An arginine on a helix of the target, a bacterial DUF4258 domain-containing protein, sits between two acidic residues of the starting antibody Fv, one from VH and one from VL. All structures here are modeled, so every effect on binding is a prediction rather than a measurement.

Target sequence: MKVTRYFEATRQRPDRSAIQDEWIQRVVRHPTAEVVQSDGRIRRWAPIVEAEGRYLRVVLLDDGETVHNAFFDRGFTP

Starting design: VH: QITLKESGPTLVKPTQTLTLTCTVSGFSLRIYNVNWIRQPPGKALEWLGVIKRNGKKDYNAAFMSRLTITKDNSKNQVVLTMNNMDPVDTATYYCARSTRFMGAVEFTYWGQGTLVTVSS VL: DIQMTQSPSSLSASVGDRVTITCKASQDIRKWLAWYQQKPGKAPKLLIYDAKYRRTGVPDRFSGSGYGTDFTFTISSLQPEDIATYFCQQGYSSSATFGQGTKLEIK

In silico complex, binder last:
């Protein structure tokens, strides 16, 4: 999995250290919502069954491959 | 809304070249791959090939000598060209979106398909 | 190519029945198996990916399991709208291949 240095650093946070790579990969492959930002970055969301259905937000760089961010997005309304 | 739609001739004579166009909406060809898959009547689906978001292509070895897939990202179009058609190539032809990311390839959105009949 | 063999080729069952379809790969494909539903005259619809995960919006009566070469698809309580042909598909290799399908009918 390709990641940014920002992702590596923020992954150490207590609220993010439990997020599994497999969950990120599933969100990337099977999002229920997607927004393409003006800078070309891609936001994707999907519920994670292993995490009580909470919505995981994943941000990709404009290459569609490099993960920049991942966290549970409490503000997302499906 | 994500859609794919196949268009082109429905009747082709043996030895002729088939050209089908897949027009996509609701997603970018710069981000997603588009595949061609066919289904002969009453038979299993057959994967023909893919054009990737970066423009690179992969073809099923059984068809690669007669198959070309191209795209125009700005027109939202993916084009299948298949030479030297034979009656055994009679099938419903689908285009389908896929993503390859750290794992399997699966086909998440499909066009409605178009039946192509090859006969004299 | 990786060959996918489904069993049975056709199946007739009553509403409320538990239905089981199997798919066997000619080589180890790990968890990289998908299940599709295809209604007459329609394109396939992806139901299950990575052997066991339901796509969003797929009813929970549909489930899948397996790893390696042997995979199972189950409908826990058959409904009238489940009349369709069901296909497995491996996505492990660059050249995807499909099972021949199982035609499901309601008695």
């Amino acid at each position: 999995m390709k990641v940014t240095r920002y992702f590596e650093a923020t992954r150490q946070r207590p609220d993010r250290s439990a997020i599994q790579d497999e969950w990120i990969q599933r969100v990337v492959r099977h999002p229920t919502a997607e927004v393409v930002q003006s800078d070309g970055r891609i936001r994707r969301w999907a519920p994670i069954v292993e995490a009580e259905g909470r919505y995981l937000r994943v941000v990709l760089l404009d290459d569609g491959e490099t993960v920049h961010n991942a966290f549970f997005d409490r503000g997302f309304t499906p | 809304q994500i859609t794919l739609k196949e268009s082109g001739p429905t009747l082709v004579k043996p030895t002729q070249t088939l050209t089908l166009t897949c027009t996509v909406s609701g997603f970018s060809l710069r981000i997603y791959n588009v595949n061609w898959i066919r289904q002969p009547p009453g038979k299993a689906l057959e994967w023909l090939g893919v054009i990737k978001r970066n423009g690179k292509k992969d073809y099923n070895a059984a068809f690669m000598s007669r198959l070309t897939i191209t795209k125009d990202n700005s027109k939202n179009q993916v084009v299948l060209t298949m030479n030297n058609m034979d009656p055994v190539d009679t099938a419903t032809y689908y285009c389908a979106r896929s993503t390859r990311f750290m794992g399997a390839v699966e086909f998440t959105y499909w066009g409605q398909g178009t039946l192509v009949t090859v006969s004299s | 190519d990786i060959q996918m063999t489904q069993s049975p080729s056709s199946l007739s069952a009553s509403v409320g029945d538990r239905v089981t379809i199997t798919c066997k790969a000619s080589q180890d494909i790990r968890k990289w198996l998908a299940w599709y539903q295809q209604k007459p005259g329609k394109a396939p619809k992806l139901l299950i990916y990575d052997a066991k995960y339901r796509r969003t919006g797929v009813p929970d009566r549909f489930s899948g399991s397996g790893y390696g070469t042997d995979f199972t698809f189950t409908i826990s309580s058959l409904q009238p709208e489940d009349i369709a042909t069901y296909f497995c598909q491996q996505g492990y290799s660059s050249s995807a291949t499909f099972g021949q399908g199982t035609k499901l009918e309601i008695k």

Numbering is sequential along each chain, and antibody residues are marked VH or VL. Each trial is compared with the parent sequence, the best design so far.

## Trial 1: VH 104

For VH alanine 104 to valine, the predicted direction of binding is upward. This CDR-H3 alanine only grazes target Arg29, whereas valine packs against it, suggesting that added nonpolar bulk fills space beside the arginine. Valine is carried forward.

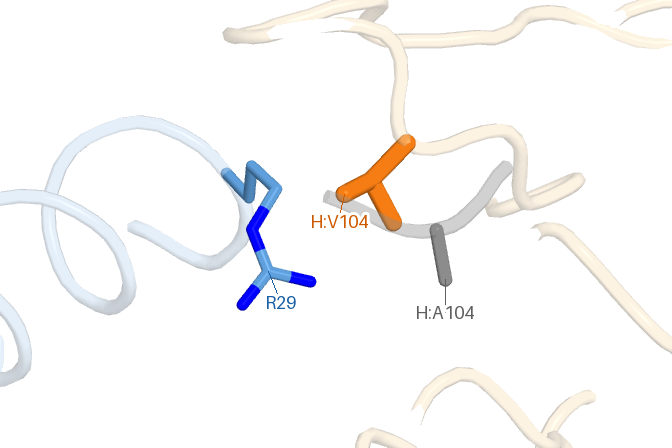
VH alanine 104 to valine beside target Arg29, with the old side chain gray, the new one orange and the target blue. Only one of the repeated predictions is pictured each time, with dashes for its possible hydrogen bonds; some don't hold up in repeat predictions, and the text doesn't count them.

## Trial 2: VH 31 and VL 50

The computed verdict on VH isoleucine 31 to tyrosine with VL aspartate 50 to tyrosine is greatly reduced binding. In the parent sequence, the isoleucine rests on target Ile42 and the aspartate forms a salt bridge with target Arg29. The variant cannot be placed reliably, and this trial does not separate the two substitutions.

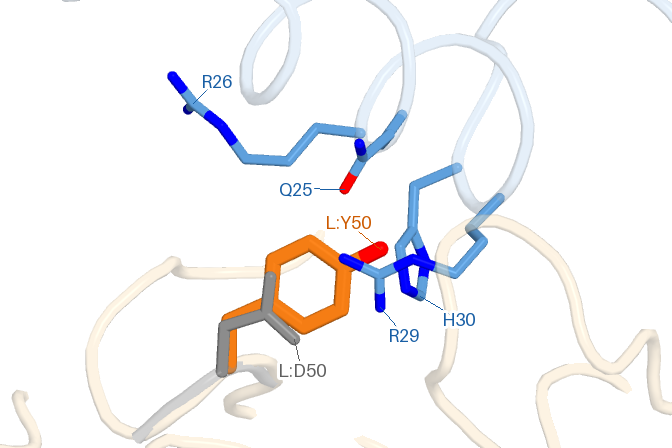
VL aspartate 50 to tyrosine, overlaid on the parent pose near target Arg26, Arg29 and His30.

## Trial 3: VH 104

With VH valine 104 to aspartate in place, predicted binding falls sharply. Valine's packing on target Arg29 gives way to a marginal contact, with no salt bridge despite the opposite charges. This position appears to need nonpolar surface.

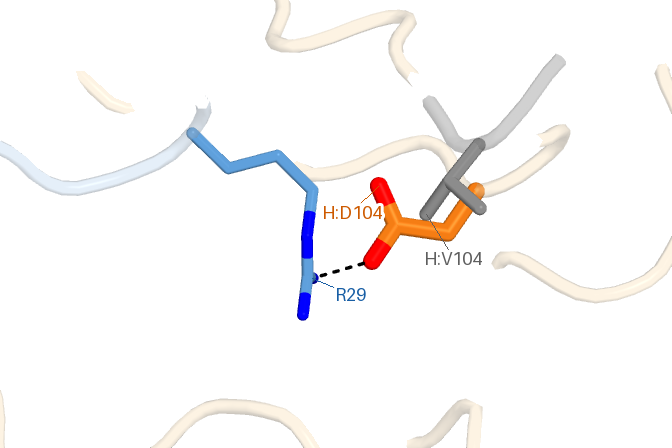
VH valine 104 to aspartate beside target Arg29.

## Trial 4: VH 99

With VH threonine 99 to asparagine, the modeled association with the target seems to hold. This CDR-H3 residue trades packing on target Arg29 for a hydrogen bond to the backbone of target Val28, apparently an even exchange. The parent sequence keeps threonine.

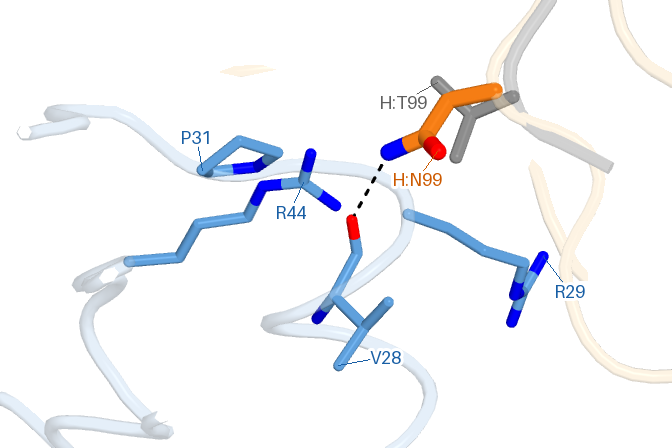
VH threonine 99 to asparagine near target Val28, Arg29, Pro31 and Arg44.

## Trial 5: VL 49 and VL 50

For predicted binding, VL tyrosine 49 to glycine with VL aspartate 50 to glutamate is highly detrimental. The framework tyrosine lies against target Arg26 and His30, while the aspartate pairs with target Arg29. Glycine removes the ring and glutamate lengthens the acid, so either could explain why no dependable pose emerges.

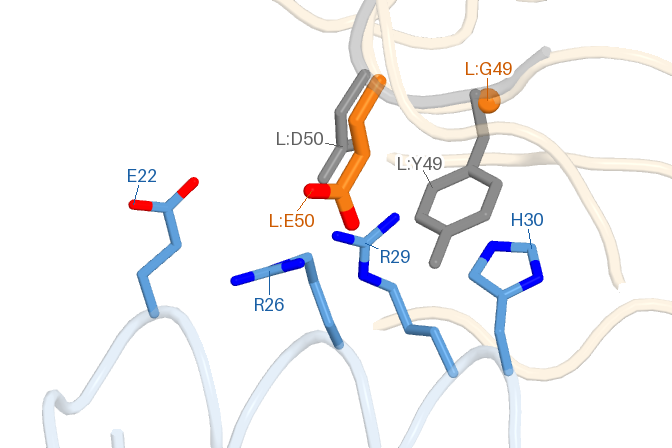
VL tyrosine 49 to glycine and aspartate 50 to glutamate, overlaid on the parent pose near target Arg26, Arg29 and His30.

## Trial 6: VL 49

For VL tyrosine 49 to histidine, predicted binding moves downward. Histidine still touches target Arg26 and His30 and adds a hydrogen bond to the latter. Tyrosine's larger ring may offer packing that the new bond cannot replace.

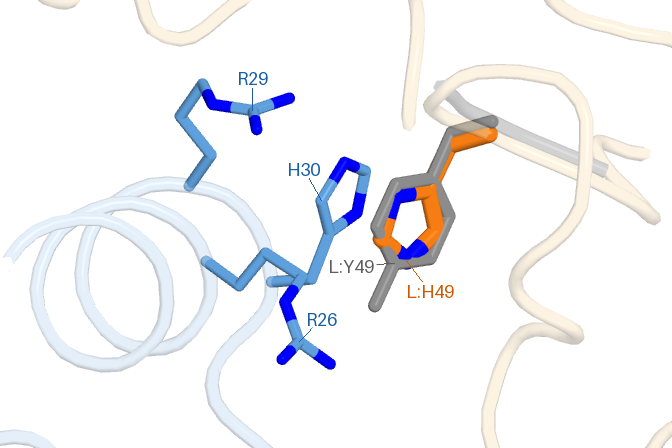
VL tyrosine 49 to histidine near target Arg26, Arg29 and His30.

## Trial 7: VH 101

The verdict on VH phenylalanine 101 to isoleucine is much weaker predicted binding. The CDR-H3 phenylalanine spans target Gln25, Val28, Arg29 and Glu65, of which isoleucine retains only Val28. A broad aromatic face seems to matter beyond hydrophobicity alone.

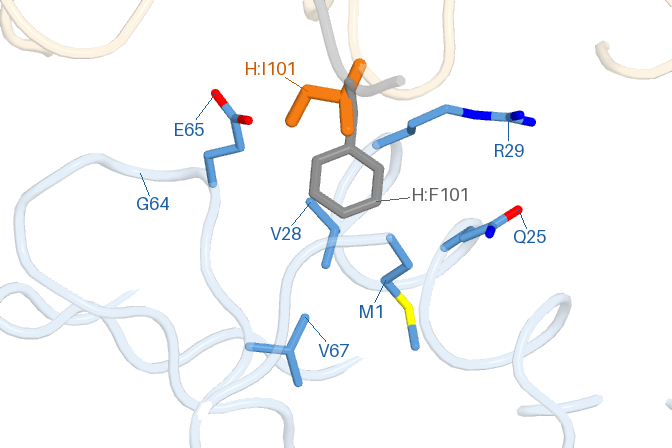
VH phenylalanine 101 to isoleucine near target Gln25, Val28, Arg29 and Glu65.

## Trial 8: VH 32

With VH tyrosine 32 to alanine in place, computed binding stays level. This CDR-H1 position loses its hydrogen bonds to target Glu34 and Arg44. VH Arg97 gains a salt bridge to that glutamate, which may compensate, although it also approaches the like charge of target Arg44. The substitution is not adopted here.

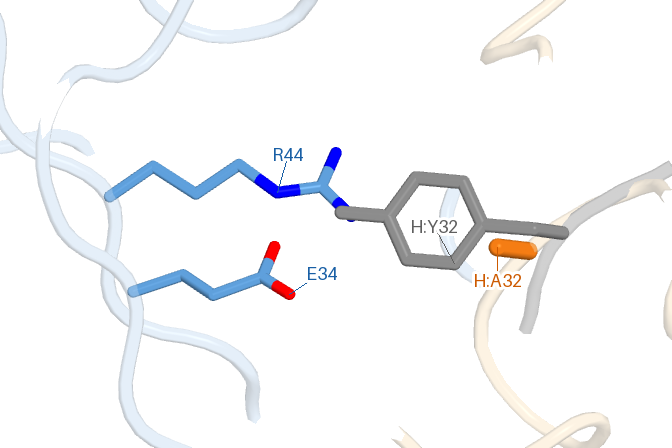
VH tyrosine 32 to alanine near target Glu34 and Arg44.

## Trial 9: VL 50

With VL aspartate 50 to serine, the modeled association seems to deteriorate severely. Serine is small and polar but lacks the charge for the CDR-L2 salt bridge to target Arg29. That loss probably explains why the variant has no reliable pose.

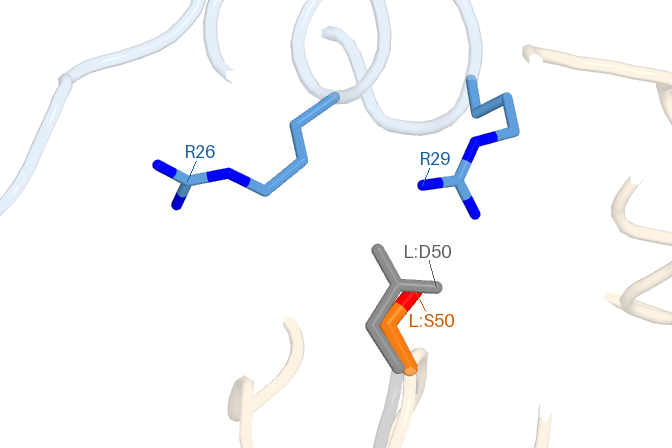
VL aspartate 50 to serine, overlaid on the parent pose near target Arg26 and Arg29.

## Trial 10: VL 50

For predicted binding, VL aspartate 50 to tyrosine alone is strongly detrimental. A neutral ring replaces the acid that pairs with target Arg29, and placement again becomes uncertain. This substitution is thus enough for a large loss without its partner from trial 2. Small and large replacements both fare badly, pointing to charge.

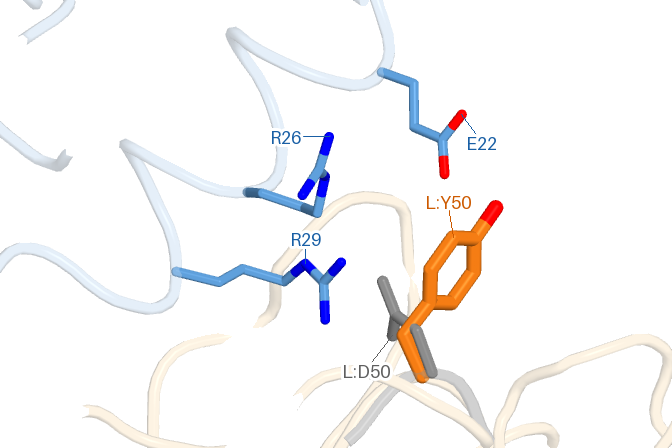
VL aspartate 50 to tyrosine, overlaid on the parent pose near target Glu22, Arg26 and Arg29.

## Trial 11: VL 53

For VL tyrosine 53 to isoleucine, the expected direction of binding is downward. In CDR-L2, isoleucine keeps contact with target Arg26 but loses tyrosine's packing on target Val49 and hydrogen bond to target Glu50. It likely lacks the reach and polarity to span these residues.

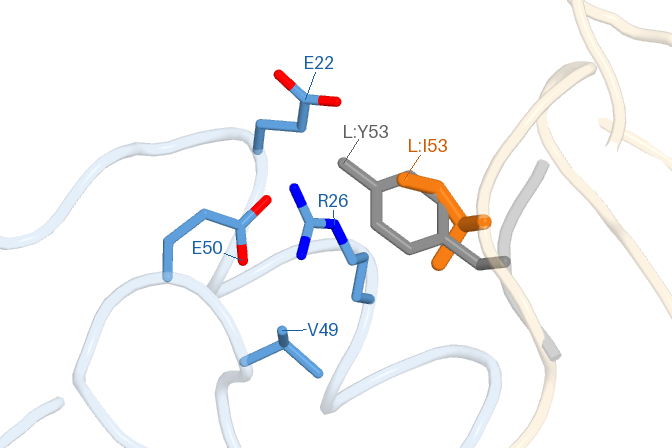
VL tyrosine 53 to isoleucine near target Arg26, Val49 and Glu50.

## Trial 12: VH 32 and VH 99

The computed verdict on VH tyrosine 32 to alanine with VH threonine 99 to asparagine is improved binding. Alanine gives up the bonds to target Glu34 and Arg44, but VH Ile31 now packs on the former and hydrogen-bonds through its backbone to the latter. VH Arg97 again pairs with target Glu34. Asparagine keeps threonine's packing on target Arg29 and adds a hydrogen bond to its backbone.

Each substitution is neutral alone, so the gain seems to need both, perhaps because removing the ring lets neighboring residues settle closer. Both are carried forward.

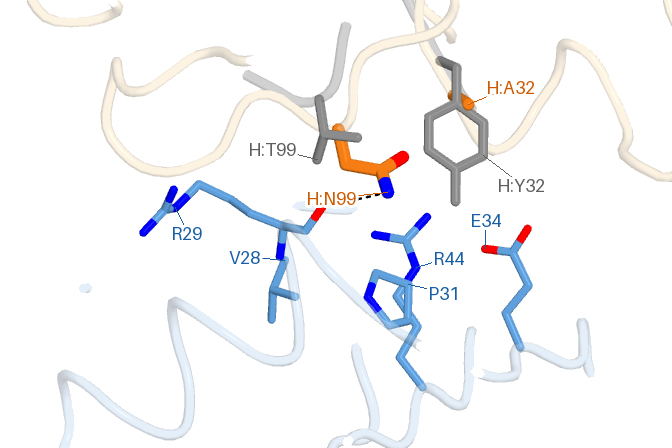
VH tyrosine 32 to alanine and threonine 99 to asparagine near target Arg29, Glu34 and Arg44.

## Trial 13: VH 53

With VH arginine 53 to leucine in place, predicted binding rises. The CDR-H2 arginine hydrogen-bonds to the backbone of target Asp62 and Asp63, whereas leucine merely brushes that loop. VH Asn99 gains a hydrogen bond to target Arg44, but the contacts do not clearly explain the improvement. Leucine joins the parent sequence.

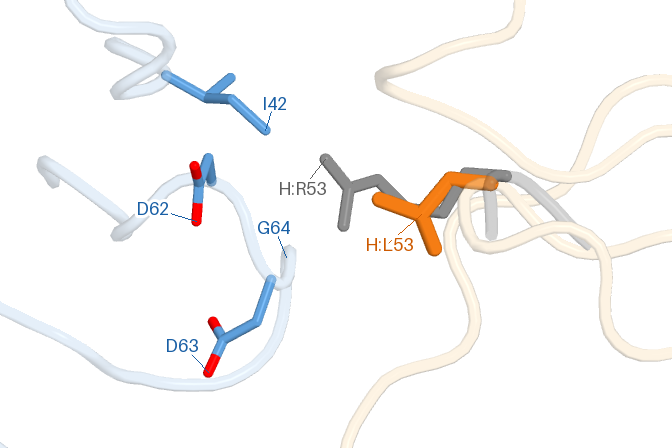
VH arginine 53 to leucine near target Asp62, Asp63 and Gly64.

## Trial 14: VH 106

With VH glutamate 106 to glycine, the modeled association seems to weaken greatly. The CDR-H3 glutamate forms a salt bridge with target Arg29 and both packs against and hydrogen-bonds to target His30. Glycine has no side chain for these roles, which likely explains the uncertain pose.

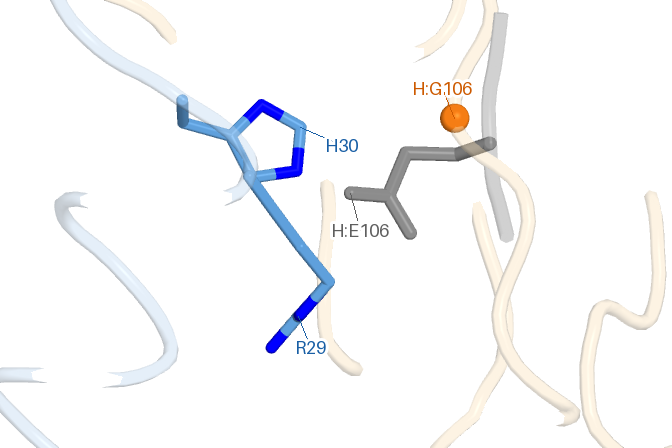
VH glutamate 106 to glycine, overlaid on the parent pose near target Arg29 and His30.

## Trial 15: VH 106

For computed binding, VH glutamate 106 to tyrosine is severely detrimental. Tyrosine offers bulk and a hydroxyl but cannot replace the salt bridge to target Arg29, and no trustworthy pose results. As with glycine, the missing carboxylate is the probable cause.

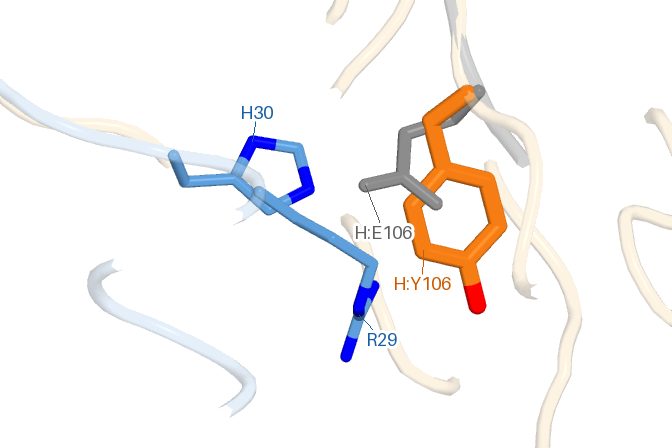
VH glutamate 106 to tyrosine, overlaid on the parent pose near target Arg29 and His30.

## Trial 16: VH 104

For VH valine 104 to isoleucine, predicted binding shows no clear shift. Both branched, nonpolar side chains rest against target Arg29, and the extra carbon apparently adds little. Valine stays.

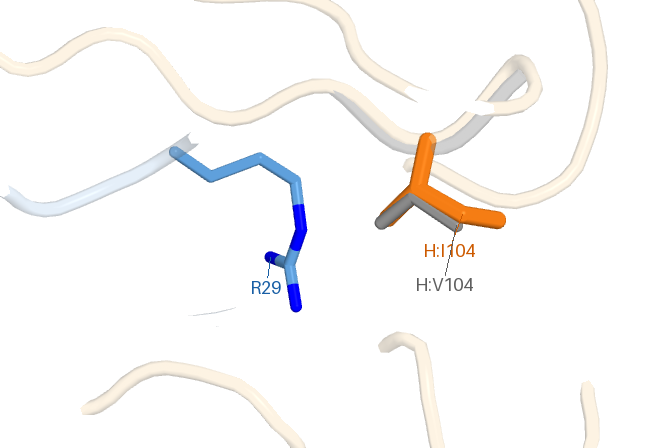
VH valine 104 to isoleucine beside target Arg29.

## Trial 17: VH 99

The verdict on VH asparagine 99 to leucine is essentially unchanged predicted binding. Leucine loses the hydrogen bonds to target Arg29 and Arg44 but packs against both residues and target Pro31. Nonpolar contact seems able to replace polar contact here. The parent sequence keeps asparagine.

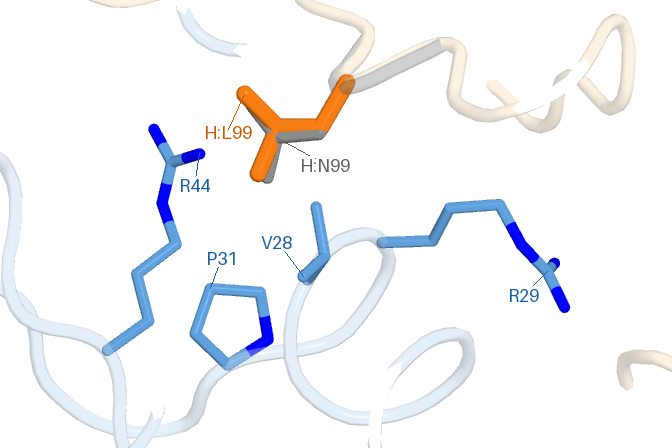
VH asparagine 99 to leucine near target Arg29, Pro31 and Arg44.

## What the predictions favor

The best design comes from trial 13 and is predicted to bind far better than the start. It differs by VH Ala32, Leu53, Asn99 and Val104.

Final design: VH: QITLKESGPTLVKPTQTLTLTCTVSGFSLRIANVNWIRQPPGKALEWLGVIKLNGKKDYNAAFMSRLTITKDNSKNQVVLTMNNMDPVDTATYYCARSNRFMGVVEFTYWGQGTLVTVSS VL: DIQMTQSPSSLSASVGDRVTITCKASQDIRKWLAWYQQKPGKAPKLLIYDAKYRRTGVPDRFSGSGYGTDFTFTISSLQPEDIATYFCQQGYSSSATFGQGTKLEIK

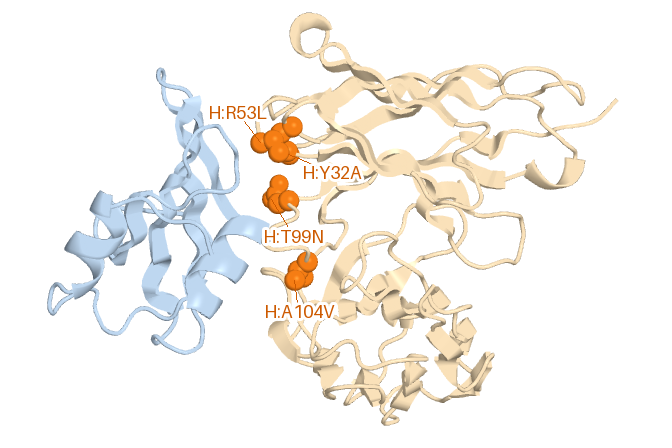
The final complex, with the target pale blue, the binder pale orange and side chains that differ from the start as orange spheres.

The predictions favor a binder that surrounds target Arg29, with aspartate at VL 50, glutamate at VH 106, an aromatic ring at VH 101, and valine or isoleucine at VH 104. Tyrosines at VL 49 and VL 53 extend the interface across target Arg26, His30, Val49 and Glu50. Elsewhere, leucine is preferred to arginine at VH 53, and alanine at VH 32 helps when paired with asparagine at VH 99, where leucine serves about equally in the final design.

The models argue against neutralizing either acid, placing aspartate at VH 104, or shrinking the rings at VH 101, VL 49 and VL 53. An added hydrogen bond is not by itself a reliable sign of better predicted binding.